Student: The target is an HTH hxlR-type domain-containing protein: MKVQSDNTRSIEVCSESNNTRTKETCKKAANAIKDTLYVLGGKWKLPILMTLAAGPQRFGELQKALESITPKVLSKELRELELNEFITRTVHPTTPVTVEYSLTTYSKSLEKVLLELRDWGMAHRRRLKESSKARRAAAGKAAEAASR

The starting design is an 85-residue minibinder: SSEEDARIAEELVEKEDWEELKRFIARLGKEGKKAAFYKLVELARENKEKREKIVKAIISQLLTSGLSDDIILDIFVQIFVSFAS

Predicted structure:
């Protein structure tokens, strides 16, 4: 017989992985996190998105803005961003044909994620700098006291 | 001084001398680059007409700047949050 109050166990997620539903929910969350890290990862995805934030760009304009990226790498990164629906590739019926890349409306959903990543990262680095400074100050005090 | 570096970057934006702006940034030390990049982000927010060219100048110099990853990320995030609407 279970000696638990009603419905208390239904609100626990990932804090205790003792049942099949909780395990499934935790696995889904871990996979979602991995997908997010992949989508935002790499050397070029954020710089590409930042360039497109300023307006639609043709392939050559992107390559020029990024300077050191090769066409092969740029093409690969653009395909991945398109598959994730952060950018769209538009073919204009001009003479000659013009192909432009632009941010999708869906890409705006990245805003909160990027803000939280920046805020956490800056706070984390500040914490590490303060810890390092305190350790150096303590070491200097110890060395100064020892020389007496 | 890094404050003077930011002022020169601002003057080059006003002149619309984009190639000289890139060359100027490229020869700055890390503190000067940092000051110039943050000034340029500020100017891009204030000047919709020049925004695209200012952002392109930032991106062209940022990845080879030698600045720490957290500063590079902060600049990327400020550009995206400010302009991706």

How does it sit?

Tutor: All structures and binding outcomes here are computed predictions, not measurements. The binder's helix 5 lays Phe76, Val77, Ile79, Phe80, Val81 and Phe83 on a largely hydrophobic target surface, while its Asp70 and Asp74 pair with arginines. Helix 4 adds packing and hydrogen bonds. Each step mutates the baseline, the best design so far.

Student: Binder Glu52 hydrogen-bonds to target Gln57. Would glutamate 52 to valine make a stronger or weaker candidate?

Tutor: Neither; it is predicted to be equivalent, so the baseline stays. Valine trades that bond for packing on target Ala54, perhaps an even exchange.

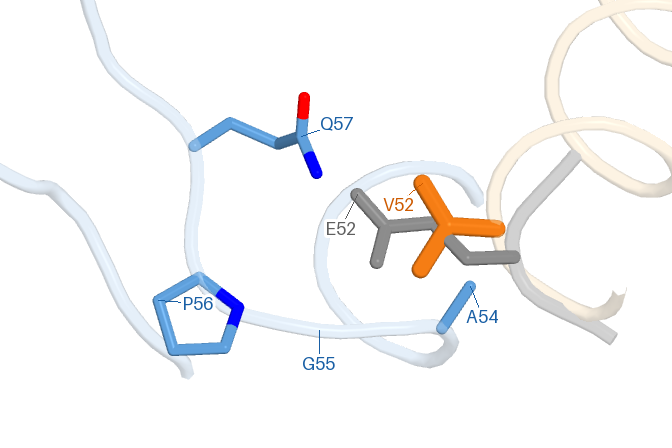
Glutamate 52 to valine, with the old side chain gray, the new orange, and target residues, including Ala54 and Gln57, blue. Throughout, dashed lines are the polar contacts of just the one model drawn; some don't hold up in repeat predictions, and the text doesn't count them.

Student: Binder Phe76 rests on target Leu46, Pro47 and Met50, and Phe83 on target Ala53. Compare phenylalanine 76 to tryptophan plus phenylalanine 83 to isoleucine with the baseline: which binds more tightly?

Tutor: The baseline, by a large predicted margin. The variant cannot be placed reliably, and neither mutation can be blamed alone.

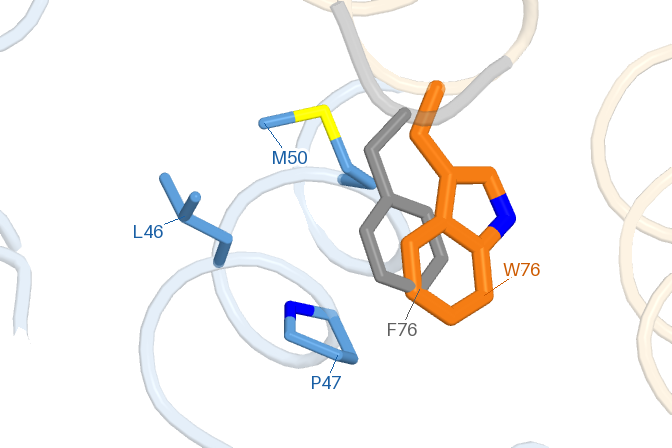
Phenylalanine 76 to tryptophan, beside target Leu46, Pro47 and Met50.

Student: Binder Asp74 salt-bridges target Arg118 and touches Met122. Does aspartate 74 to glutamate leave affinity intact?

Tutor: No, predicted affinity drops sharply. Glutamate still touches Arg118 but loses the bridge and Met122. Its extra length probably misplaces the charge.

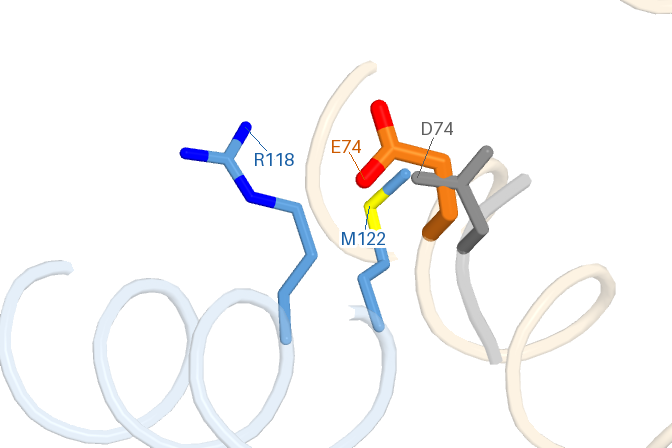
Aspartate 74 to glutamate, with target Arg118 and Met122.

Student: Would phenylalanine 76 to leucine, on the target's Leu46, Pro47 and Met50 patch, be stronger or weaker?

Tutor: Much weaker, the prediction suggests, with no dependable binding arrangement. Hydrophobicity alone seems insufficient; leucine may lack the reach or shape.

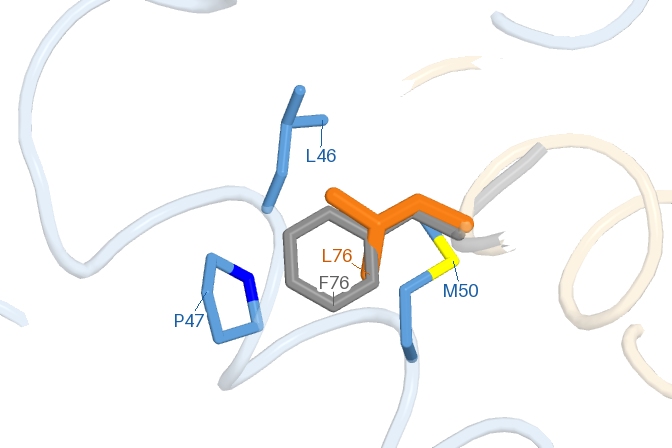
Phenylalanine 76 to leucine, beside target Leu46, Pro47 and Met50.

Student: Glutamate 52 to leucine replaces a hydrogen-bond partner of target Gln57. Which binds more tightly, variant or baseline?

Tutor: The baseline is expected to. Leucine packs against target Ala54 and Gln57, but may be too bulky to offset the lost bond as valine does.

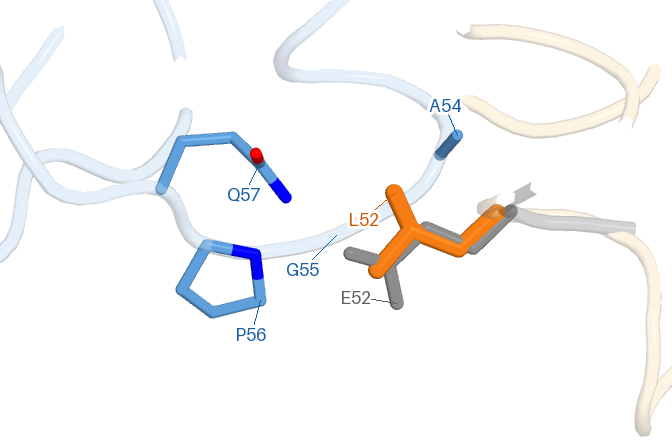
Glutamate 52 to leucine, near target Ala54 and Gln57.

Student: At that same Gln57 contact, does glutamate 52 to serine leave affinity intact?

Tutor: No, predicted affinity actually increases, and Ser52 joins the baseline. Serine keeps the bond with a shorter, uncharged side chain that probably fits more easily. Binder Lys56 gains packing on target Ala65, but valine brings that too without benefit.

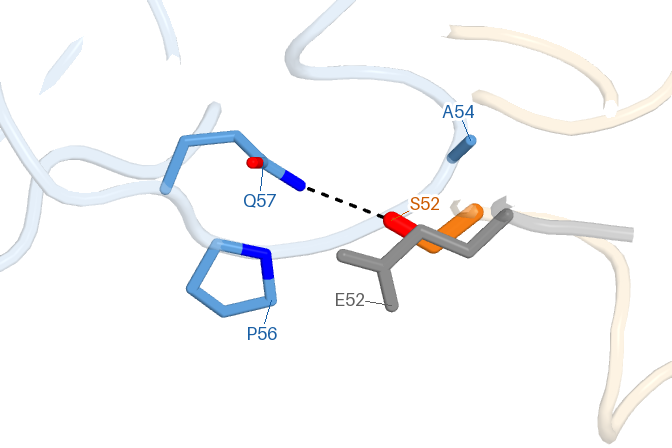
Glutamate 52 to serine, near target Ala54, Pro56 and Gln57.

Student: Binder Ile79 leans on target Met50. Would isoleucine 79 to valine be stronger or weaker?

Tutor: Weaker, as modelled. Valine still reaches Met50, but binder Phe80 loses it, and new contacts elsewhere apparently fail to compensate.

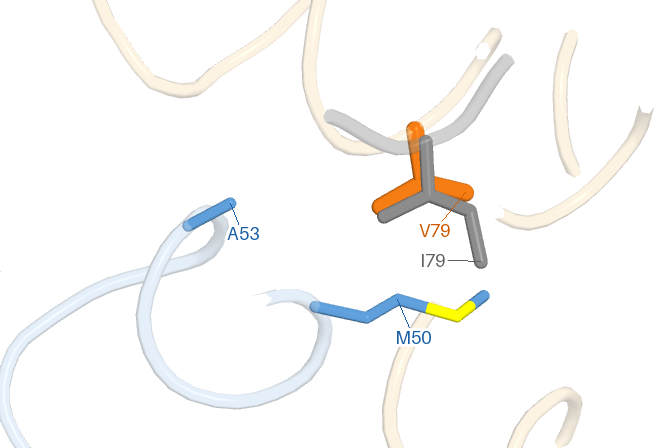
Isoleucine 79 to valine, with target Met50 and Ala53.

Student: Binder Lys56 hydrogen-bonds to target Gln57 and touches Ala65; binder Val77 meets target Leu114, Leu115 and Arg118. Which binds more tightly, lysine 56 to tyrosine plus valine 77 to aspartate, or the baseline?

Tutor: Predictions strongly favor the baseline, leaving the variant's placement uncertain. Burying a charge among leucines could be costly, though the mutations' effects are not separated.

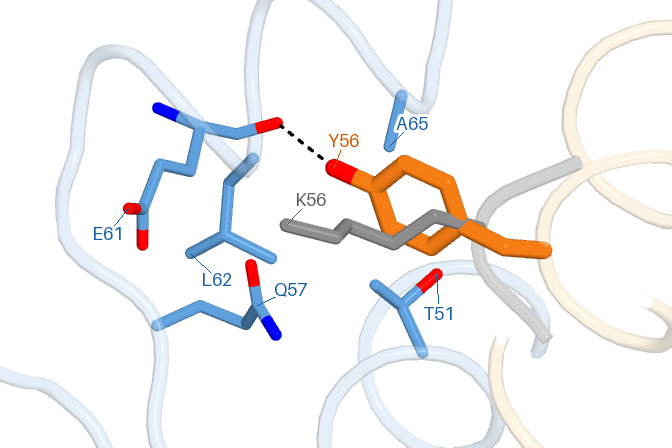
Lysine 56 to tyrosine, near target Gln57, Glu61 and Ala65.

Student: Binder Ile59 only grazes target Pro47, Met50, Thr51, Ala65 and Leu66. Does isoleucine 59 to histidine preserve affinity?

Tutor: No, computed affinity falls steeply, and no convincing complex emerges. This mostly nonpolar hollow may reject a polar ring.

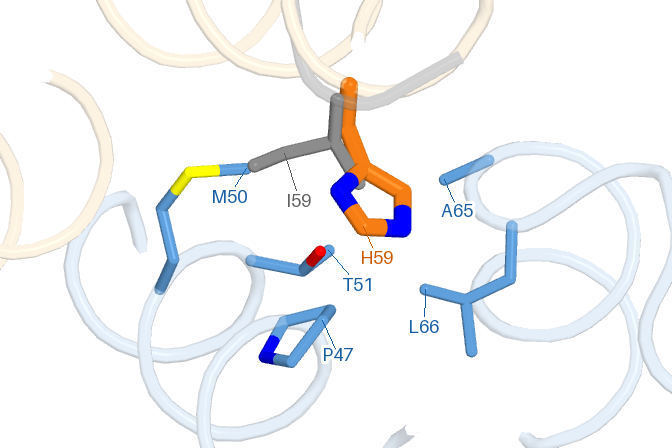
Isoleucine 59 to histidine, among target Pro47, Met50 and Leu66.

Student: Binder Val81 contacts target Glu111 and Leu115. Would valine 81 to asparagine be stronger or weaker?

Tutor: Weaker, by prediction. Asparagine keeps Glu111 but loses Leu115, probably because an amide suits leucine poorly. Binder Ser60 also loses its backbone hydrogen bond to target Ala65.

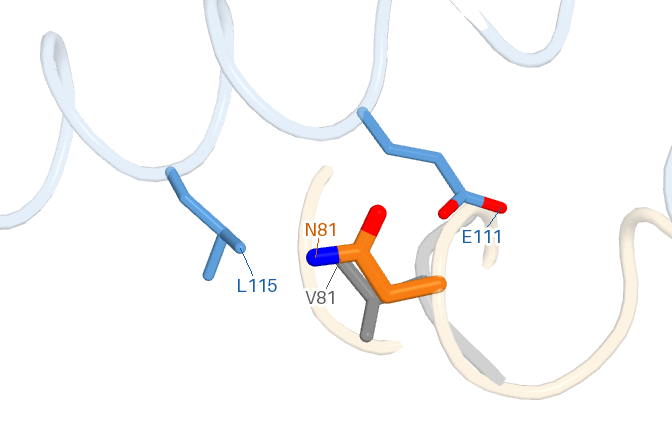
Valine 81 to asparagine, with target Glu111 and Leu115.

Student: Binder Val55 touches target Ala54, and Asp70 salt-bridges target Arg125. Compare valine 55 to alanine plus aspartate 70 to glutamate with the baseline: which binds more tightly?

Tutor: The baseline is predicted to, by far. The variant has no trustworthy placement; lost packing, a displaced charge or both might be responsible.

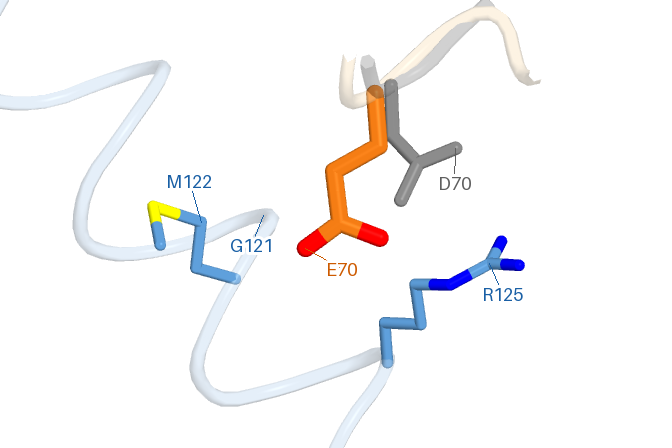
Aspartate 70 to glutamate, overlaid on the earlier design's pose, near target Met122 and Arg125.

Student: Binder Leu63, in a loop, touches target Trp44 and Pro47, while Phe76 covers target Leu46, Pro47 and Met50. Does leucine 63 to glutamine plus phenylalanine 76 to methionine leave affinity intact?

Tutor: No, predicted affinity actually rises, and both enter the baseline. Gln63 hydrogen-bonds to the target's Lys43 backbone, Met76 keeps the ring's partners, and binder Ile59 settles against Met50. Flexible, unbranched methionine may fit where leucine cannot, but neither mutation earns sole credit.

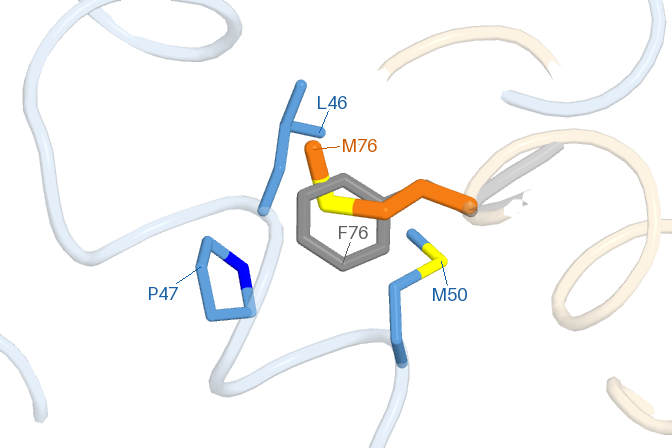
Phenylalanine 76 to methionine, beside target Leu46, Pro47 and Met50.

Student: Binder Gln63 now bonds to target Lys43 and touches Trp44. Would glutamine 63 to methionine be stronger or weaker?

Tutor: Neither; they look equivalent in prediction, so Gln63 stays. Methionine packs against target Pro47 instead, suggesting the hydrogen bond is replaceable.

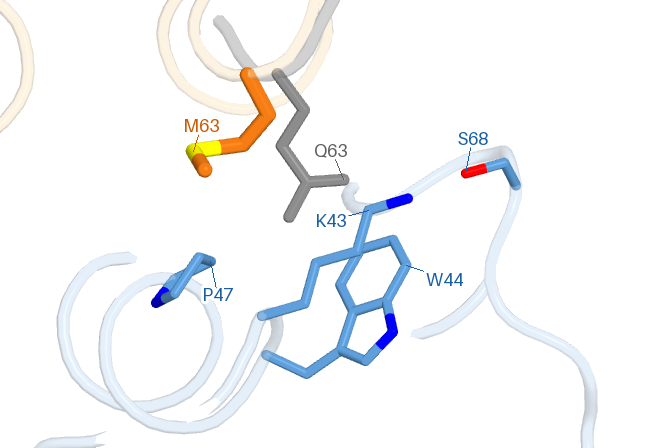
Glutamine 63 to methionine, near target Lys43, Trp44 and Pro47.

Student: Binder Phe83 sits on target Ala53. Which binds more tightly, phenylalanine 83 to isoleucine alone or the baseline?

Tutor: The baseline, by a wide computed margin. Isoleucine merely brushes target Ala53 and Ala54, so the ring's reach probably matters.

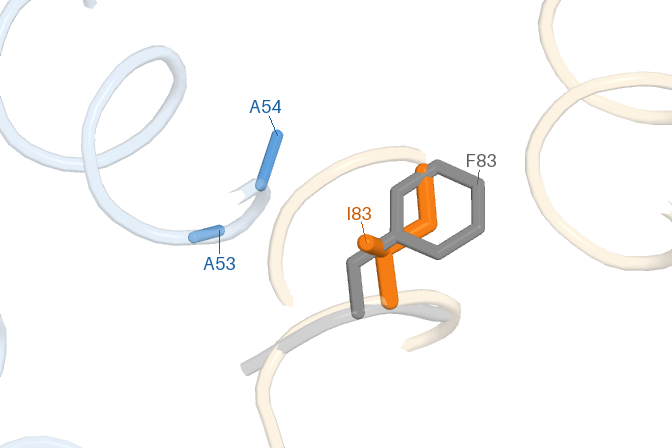
Phenylalanine 83 to isoleucine, with target Ala53 and Ala54.

Student: Binder Met76 lies on target Leu46, Pro47 and Met50. Does methionine 76 to lysine leave affinity intact?

Tutor: No, predicted affinity plunges, with no reliable placement. Lysine is also flexible, but likely puts a charge on this hydrophobic patch.

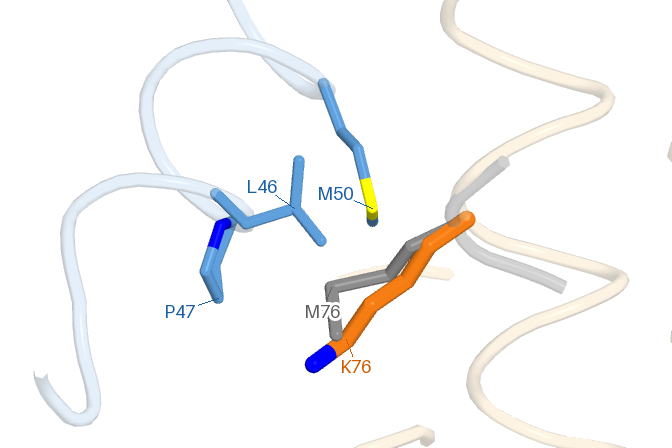
Methionine 76 to lysine, beside target Leu46, Pro47 and Met50.

Student: Binder Gln61 and Ser85 scarcely reach target Glu67 and Lys108, respectively. Would glutamine 61 to tyrosine plus serine 85 to tryptophan be stronger or weaker?

Tutor: Far weaker, as modelled. Tryptophan packs against target Thr104, Thr105, Ser107 and Lys108, tyrosine stays marginal, and binder Ser60 loses Glu67. These contacts don't explain so large a drop.

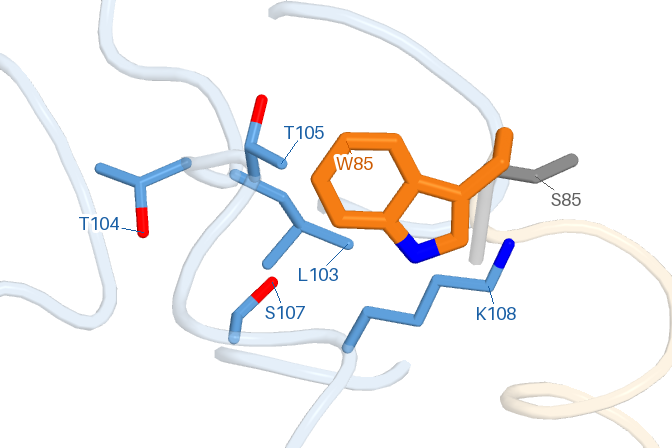
Serine 85 to tryptophan, near target Thr104, Thr105, Ser107 and Lys108.

Student: Binder Ser52 hydrogen-bonds to target Gln57. Which binds more tightly, serine 52 to aspartate or the baseline?

Tutor: The baseline is expected to. Aspartate keeps the bond, so its charge or extra bulk may be the drawback, as with glutamate.

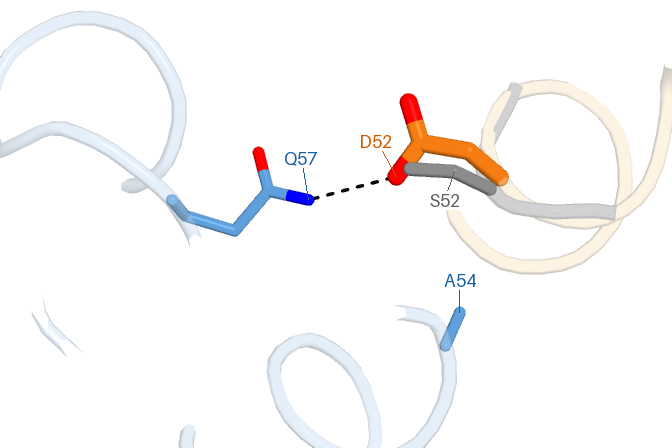
Serine 52 to aspartate, with target Ala54 and Gln57.

Student: Binder Leu73 just skims target Leu46. Does leucine 73 to phenylalanine leave affinity intact?

Tutor: No, predicted affinity increases, and Phe73 joins the baseline. The ring contacts target Leu46, Leu114, Leu117 and Arg118, apparently filling space that leucine leaves empty.

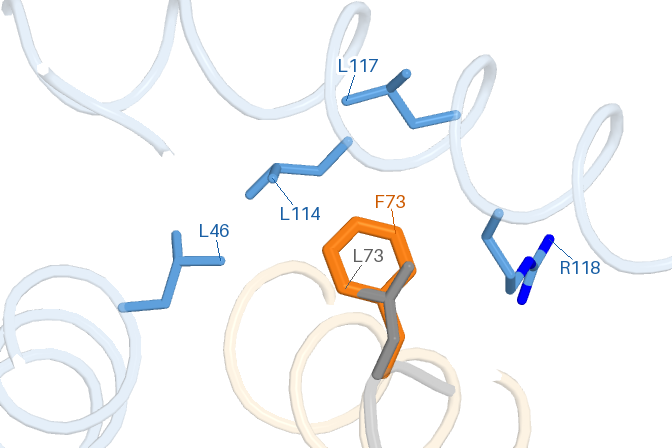
Leucine 73 to phenylalanine, among target Leu46, Leu114, Leu117 and Arg118.

Student: Binder Lys22, on helix 2, hardly reaches target Glu67. Would lysine 22 to histidine be stronger or weaker?

Tutor: Neither; predicted binding is similar, so Lys22 stays. Histidine hydrogen-bonds to Glu67, but competing water may make this peripheral bond worth little.

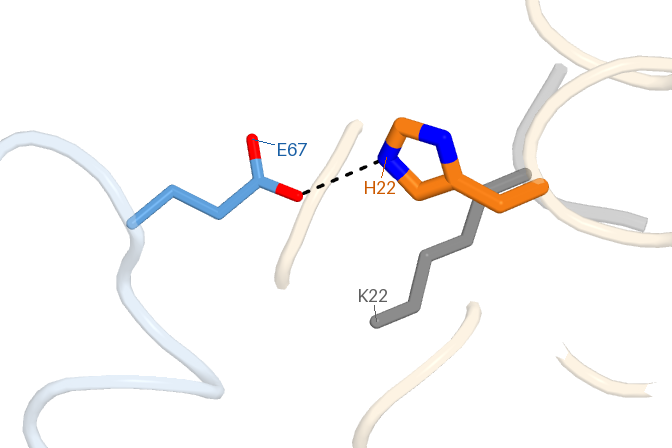
Lysine 22 to histidine, with target Glu67.

Student: Which design is best overall?

Tutor: The one carrying Ser52, Gln63, Phe73 and Met76. It is predicted to bind far better than the start, with a confidently modelled interface: SSEEDARIAEELVEKEDWEELKRFIARLGKEGKKAAFYKLVELARENKEKRSKIVKAIISQLQTSGLSDDIIFDIMVQIFVSFAS

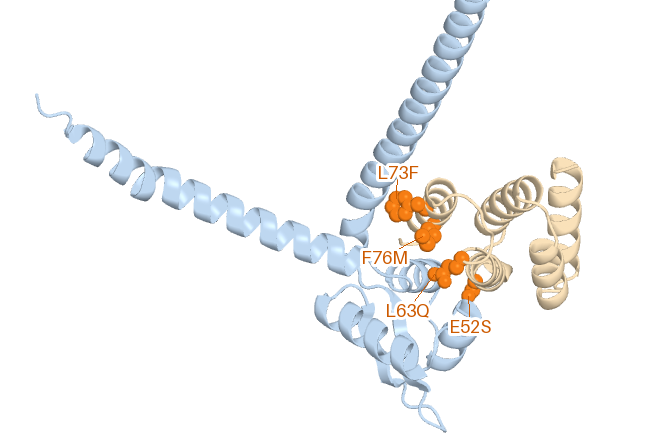
The final complex, with the target pale blue, the binder pale orange, and side chains changed from the start as orange spheres.

Student: What does this target want from a binder?

Tutor: The predictions favor a closely fitted hydrophobic face on helix 5: phenylalanine at 73 and 83, methionine at 76 (introduced alongside Gln63), isoleucine at 79 and valine at 81. Val77 and Phe80 complete that face, though neither is varied alone. Beside it, Asp70 and Asp74 pair with target Arg125 and Arg118, and the shorter acid is clearly preferred at 74. On helix 4, small, neutral Ser52 suits target Gln57, with Val55 and Lys56 packing nearby, while loop position 63 accepts glutamine or methionine.

They disfavor lysine or leucine at 76, the polar replacements at 59 and 81, smaller side chains at 79 and 83, and acids or leucine at 52. Added contacts at the rim do not by themselves promise better predicted binding.